The target is toxin RelG from Flavisolibacter ginsenosidimutans.

Target sequence: MYKVFVSEKVENEVKKIPIQYAKKIVEKINLLSENPRPYGNNKLSGFDNLYRIRVGIYRIIYTIEDEILTVEVVKVDHRNSAYK

Starting nanobody, numbered sequentially: QVQLVESGGGLVQAGGSLRLSCAASGRTSSINAMGWFRQAQGKEREFVATIDWSGGSTYYTNSVKGRFTISRDDATNTVYLQMNSLKPEDTAIYYCAASRIFSLLLGKYAGAYNYWGQGTQVTVSS

Predicted structure:
Amino acid sequence: MYKVFVSEKVENEVKKIPIQYAKKIVEKINLLSENPRPYGNNKLSGFDNLYRIRVGIYRIIYTIEDEILTVEVVKVDHRNSAYK
Amino acid sequence: QVQLVESGGGLVQAGGSLRLSCAASGRTSSINAMGWFRQAQGKEREFVATIDWSGGSTYYTNSVKGRFTISRDDATNTVYLQMNSLKPEDTAIYYCAASRIFSLLLGKYAGAYNYWGQGTQVTVSS
Repeated sequence: MYKVFVSEKVENEVKKIPIQYAKKIVEKINLLSENPRPYGNNKLSGFDNLYRIRVGIYRIIYTIEDEILTVEVVKVDHRNSAYK
Repeated sequence: QVQLVESGGGLVQAGGSLRLSCAASGRTSSINAMGWFRQAQGKEREFVATIDWSGGSTYYTNSVKGRFTISRDDATNTVYLQMNSLKPEDTAIYYCAASRIFSLLLGKYAGAYNYWGQGTQVTVSS
């Protein structure tokens, strides 16, 4: 099992999202504690240890540190905006 | 891998008080937050209160602020909900929940919780 950390920045990002999507995003974040590399994950090229999963029109950007069984969620935003 | 057992529910007159308890057992080292939700007949389950394990910070839904207090006892892995000034609209099944996520504000979403108790009935009558 992985520990999943969610920063105040990310908490505030989720707060701005309509509640029906926010519920799904929180469910997906929670599931990273059981499997940090779920089906549909992508490791982002050009970044060390940065991963993405999608939830509808949103995406969750996070890191995985397997040696200490830790996930850190670093961003939640629209799919088309985070790396432009 | 974590079992949660609620107790302390019952029938109480409006204006009265109850204290709910939730004892956690099993792999409790994986718990990073615990909270209370409630479900009235015919309604969706709603958030009541949460407490963060690392810093002890608390967060409440607006309708219970000033009346309900969530607290914890690290020695016994037990969370309490002190409910004062109870109203008929507080009548519900109260569920204890535990989360592996380190986040206070996301704790208002039921989807943040990995483990759930069976619930304890609270009935507030006039």

All structures and binding effects described here are computed, not measured.

## Mutant 1

F102→G and A112→L alter the binder's CDR3. F102 packs against target K3 and F5 and forms backbone hydrogen bonds with V4 and V6, while A112 grazes target V26 and N30. Computed against the starting design, the pair is negative for binding. L112 reaches target V26, but G102 keeps no stable contact. Flexible glycine may loosen the pairing with the target strand.

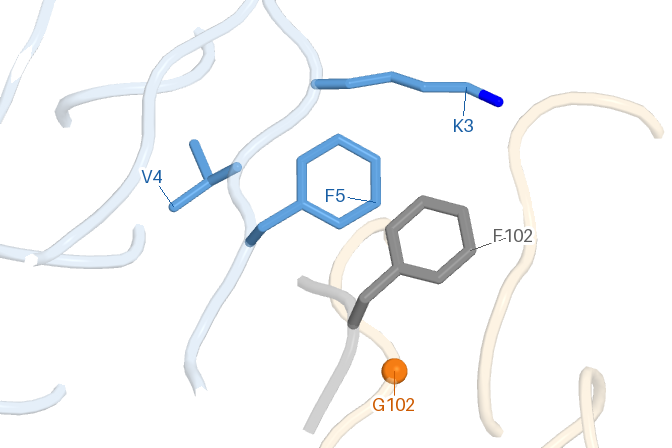
F102→G beside target K3, V4 and F5, with the old side chain gray, the new one orange and target residues blue. In every panel, a dashed line is a polar contact in that particular model; the description keeps to bonds found in a majority of the models.

## Mutant 2

R27→L changes a CDR1 residue with no persistent target contact, and I101→E replaces one resting on target I29 and N30. What they produce is much weaker predicted binding. No reliable complex emerges, plausibly because burying a carboxylate against target I29 is costly.

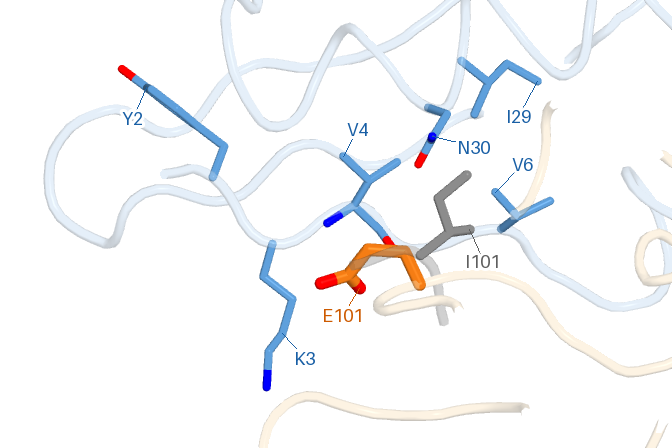
I101→E near target V4, I29 and N30.

## Mutant 3

F102→K accompanies L106→M, which replaces a leucine lying against target V6, V14 and V26. As far as predicted binding goes, the pair is about neutral, and the starting design remains the incumbent. K102 preserves both backbone bonds and the contact with target F5, and M106 additionally reaches target I29. An aromatic ring therefore seems dispensable at 102.

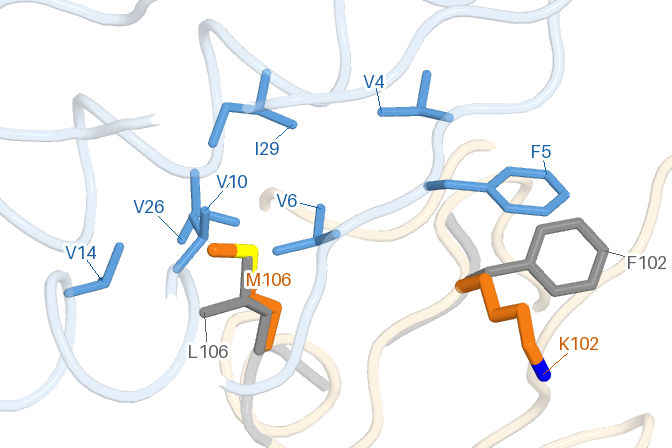
L106→M and F102→K with target F5, V6, V14 and V26.

## Mutant 4

Two changes are made to the binder: R100→K and F102→S. R100 touches target M1, hydrogen-bonds to S33 and forms a salt bridge with E34. The predicted outcome is a decline. K100 only skims the surface, and S102 keeps the backbone bond to target V4 but not V6. Lysine retains the charge but may lack the reach and hydrogen-bonding geometry of arginine.

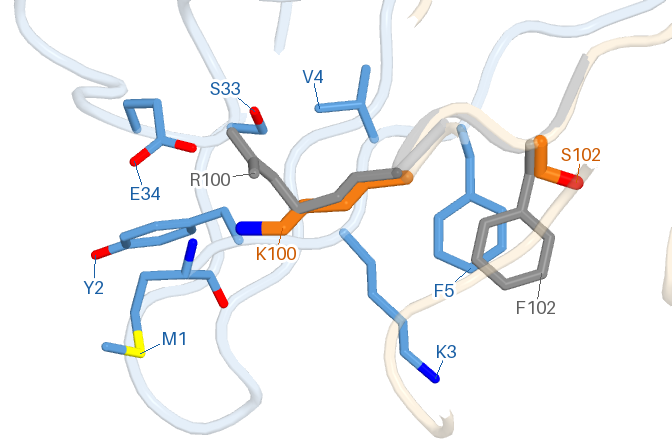
R100→K and F102→S near target V4, F5, S33 and E34.

## Mutant 5

A112→G and N114→P affect the later part of CDR3, where A112 brushes the target helix and N114 hydrogen-bonds to target N30. For binding, the prediction is strongly unfavorable. The binder cannot be placed with confidence. Proline lacks the asparagine amide, and both substitutions could reshape the loop.

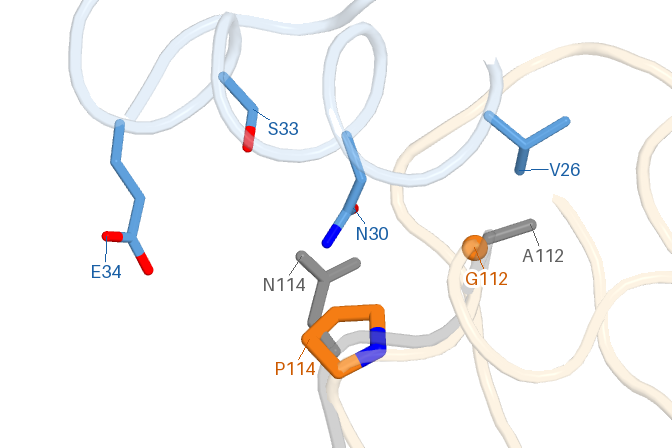
N114→P and A112→G near target V26 and N30.

## Mutant 6

R100→K returns with Y109→R, which replaces a ring lying on target A22, K23 and V26. Computed against the incumbent, this mutant is strongly negative for binding. Its position on the target is uncertain. Arginine would put positive charge beside target K23, possibly compounding the change at 100.

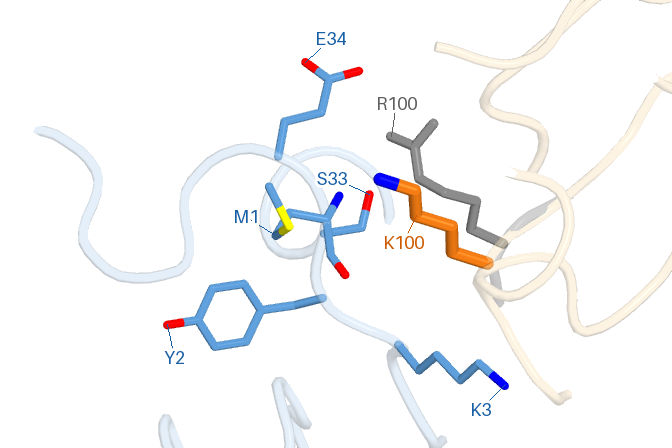
R100→K near target M1, S33 and E34.

## Mutant 7

F102→V alters the strand-pairing position, and L106→N alters the contact with target V6, V14 and V26. The expected result is far weaker binding. No dependable arrangement is found. A short polar amide probably suits those three valines poorly, although the substitution at 102 may contribute.

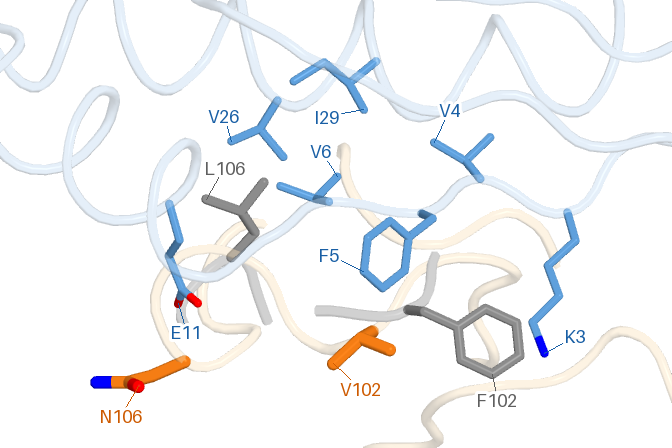
F102→V and L106→N near target F5, V6 and V26.

## Mutant 8

R100→K and L106→R are combined with G111→P, at a glycine whose backbone hydrogen-bonds to target N30. For predicted binding, the combination is highly detrimental. The complex is poorly defined. Charge among the target's valines and a rigid proline in the loop are both plausible causes, alongside the lysine.

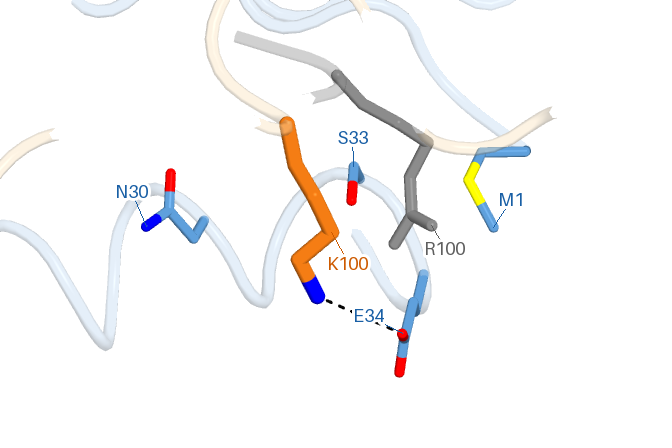
R100→K with target M1, N30, S33 and E34.

## Mutant 9

The binder receives I101→L and F102→N, at neighbors contacting target I29 and N30 and the target strand, respectively. The computed outcome is essentially no change, so the incumbent stands. L101 packs on target V4 instead, while N102 retains the backbone bond to V4 and contact with F5. A similarly sized aliphatic residue appears acceptable at 101.

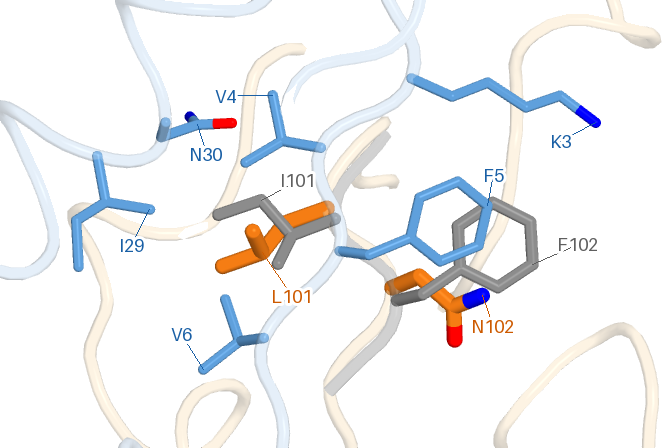
F102→N and I101→L near target V4, F5, I29 and N30.

## Mutant 10

F102→Q replaces the ring on target K3 and F5, and L106→F replaces the leucine on target V6, V14 and V26. The predicted effect on binding is favorable, and this mutant becomes the incumbent. Q102 maintains both backbone bonds and touches target F5. F106 keeps the leucine's contacts and adds target E11 and I29. Fuller occupation of this hydrophobic groove is a likely explanation, though neither substitution is tested alone.

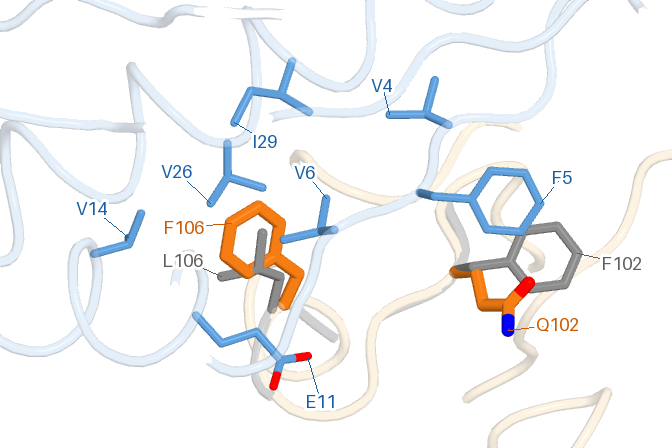
L106→F and F102→Q with target F5, V6, V14, V26 and I29.

## Mutant 11

L105→P replaces a residue that packs on target E11 and bonds to it through the backbone. G111→Y replaces the glycine bonded to target N30. Relative to the incumbent, the computed effect on binding is strongly negative. No trustworthy binding mode results. Proline may distort the loop near target E11, and tyrosine may crowd the target helix.

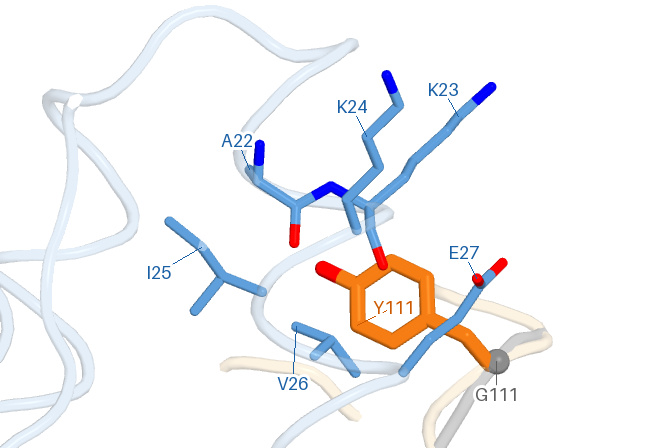
G111→Y laid onto the incumbent's pose, beside target K23, V26 and E27.

## Mutant 12

Y109→F removes the hydroxyl from a ring now contacting target I19, A22, K23 and V26. Y113→V shrinks a residue that only grazes target N30. Together they produce much tighter predicted binding, and both are carried forward.

The contacts at both positions are unchanged and do not explain the gain. Elsewhere, F106 loses target E11, while binder N32 in CDR1 newly packs on target K3 and F5 and hydrogen-bonds to the V4 backbone. A subtle repositioning of the loops may be responsible.

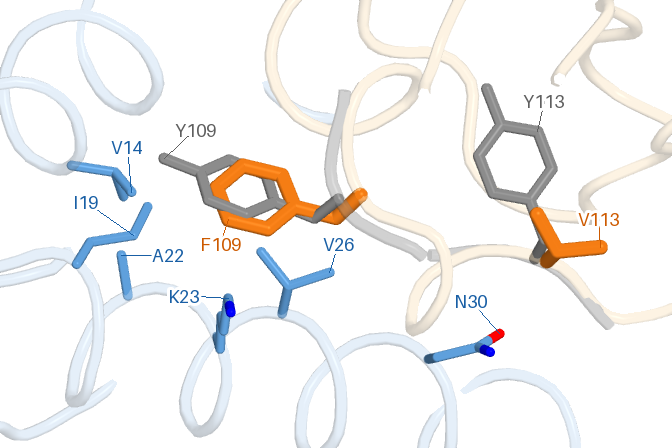
Y109→F and Y113→V near target I19, A22, K23, V26 and N30.

## Mutant 13

L105→V shortens a residue now touching target E11, V14 and K15. K108→R alters one with no lasting contact, and F109→Y restores the hydroxyl on the ring beside target K23. As far as predicted binding goes, the trio is beneficial, giving a new incumbent.

V105 still packs on target E11 and K15 but gives up V14 and the backbone bond. R108 makes no steady contact, and Y109 keeps the same partners, suggesting that either ring serves. F106 gains target V10, perhaps because its smaller neighbor lets it settle into the groove.

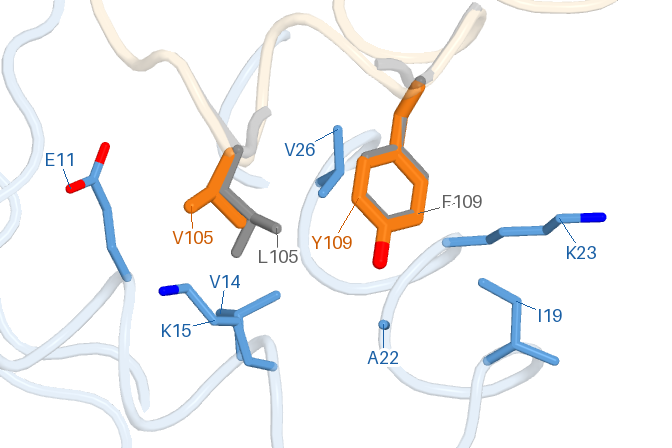
F109→Y and L105→V near target E11, K15, K23 and V26.

## Mutant 14

The next changes are I101→Y and S103→G. I101 now packs on target V4, I29 and N30, while S103 touches target V6 and hydrogen-bonds to E11. The predicted outcome is a steep decline. No credible complex is obtained. Tyrosine may be too large for its site, and glycine lacks the hydroxyl that can engage target E11.

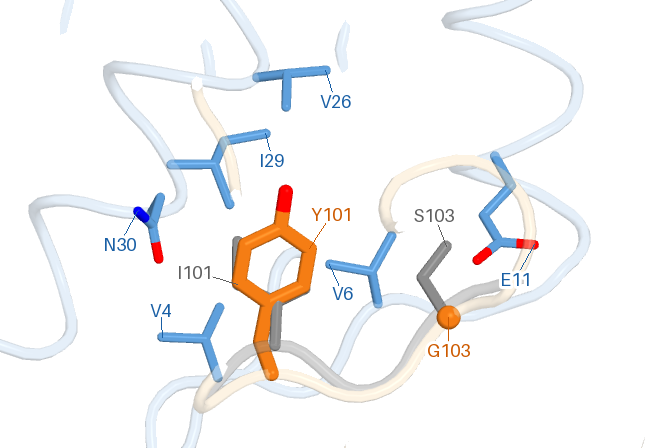
I101→Y and S103→G near target V4, V6, E11 and I29.

## Mutant 15

S103→N replaces the serine bonded to target E11, and V105→I enlarges the residue on target E11 and K15. The modelled effect on binding is markedly unfavorable. N103 has no consistent partner. I105 now contacts target V6, V14 and V26 as well as E11, while F106 loses V6, V10 and V14. The loop appears to shift, with isoleucine taking part of the ring's place.

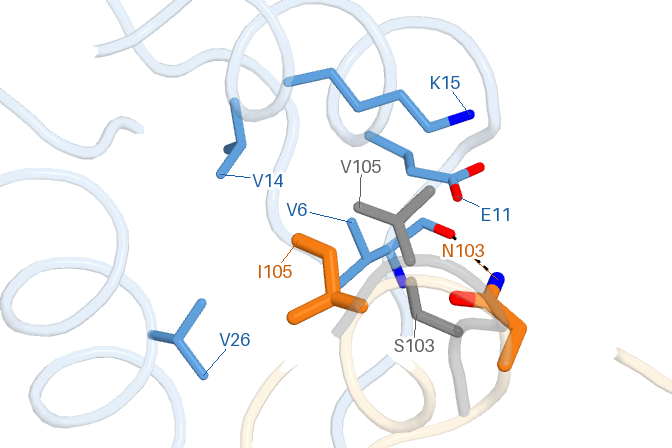
V105→I and S103→N near target V6, E11, V14 and V26.

## Mutant 16

N32→M replaces the CDR1 residue that touches target K3 and F5 and bonds to V4. F106→W enlarges the ring on target V6, V10, V14, V26 and I29. Computed against the incumbent, the pair is strongly negative for binding.

M32 keeps the packing but loses the hydrogen bond. W106 gains no partners, I101 loses target I29, and a backbone bond from A112 to target N30 disappears. The missing amide, an overfilled groove or both could account for this.

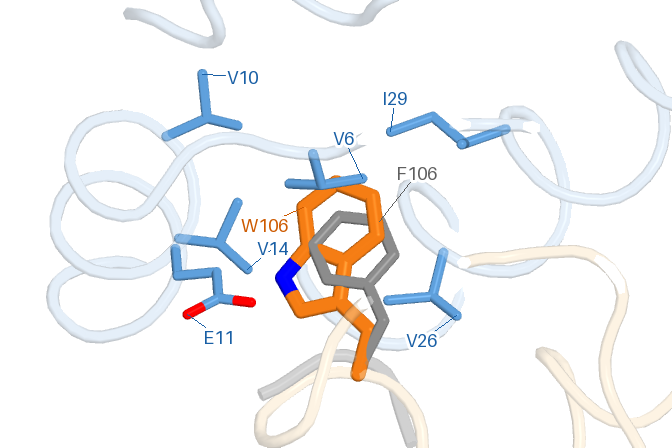
F106→W among target V6, V10, V14, V26 and I29.

## Mutant 17

I101→W enlarges the residue on target V4, I29 and N30. Q102→L replaces the one that pairs with target V4 and touches F5. What follows is far weaker predicted binding. The placement is unreliable. As with tyrosine, excess bulk at 101 is a reasonable suspect, though leucine's share is unresolved.

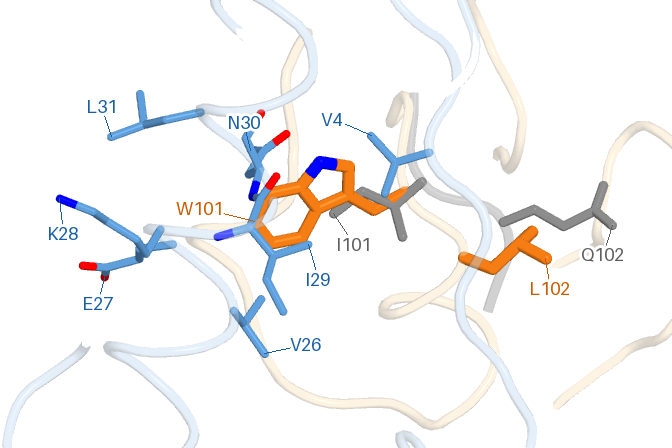
I101→W laid onto the incumbent's pose, near target V4, I29 and N30.

## Final design and target preferences

Mutant 13 is the best design, carrying F102→Q, L105→V, L106→F, K108→R and Y113→V. Its interface is modelled with confidence, and its predicted binding is far better than that of the start.

Final sequence: QVQLVESGGGLVQAGGSLRLSCAASGRTSSINAMGWFRQAQGKEREFVATIDWSGGSTYYTNSVKGRFTISRDDATNTVYLQMNSLKPEDTAIYYCAASRIQSLVFGRYAGAVNYWGQGTQVTVSS

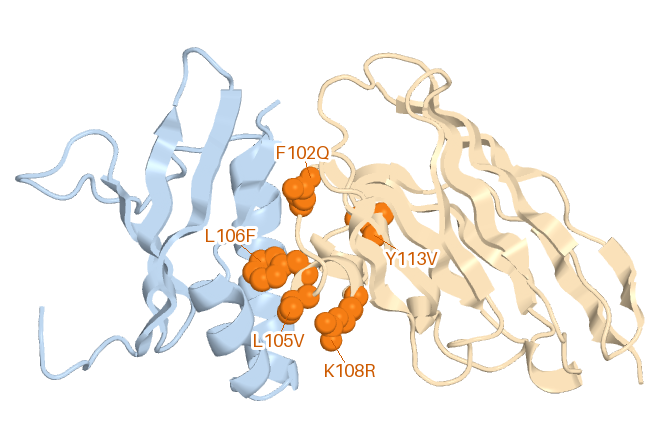
The final complex, with the target pale blue, the binder pale orange and side chains differing from the start as orange spheres.

The predictions favor a CDR3 that pairs with the target strand at V4 and fills the adjacent hydrophobic groove. Phenylalanine at binder 106 suits target V6, V10, V14, V26 and I29. It is supported by a medium aliphatic residue at 101, valine at 105, and tyrosine or phenylalanine at 109 against target I19, A22, K23 and V26. Position 102 appears to work largely through its backbone and accepts glutamine. Valine at 113 accompanies the large gain in mutant 12, for unclear reasons.

The favored polar contacts join binder R100 to target S33 and E34, binder S103 and the L104 backbone to target E11, and binder N32 to target V4. Binder G111, A112 and N114 all hydrogen-bond to target N30.

Because substitutions always come in combination, the cautions are inferences. The predictions disfavor charge or large rings at 101, polar residues or tryptophan at 106, and arginine at 109. They also argue against replacing N32, R100, S103 or G111, and against introducing glycine or proline at the CDR3 contact positions tried.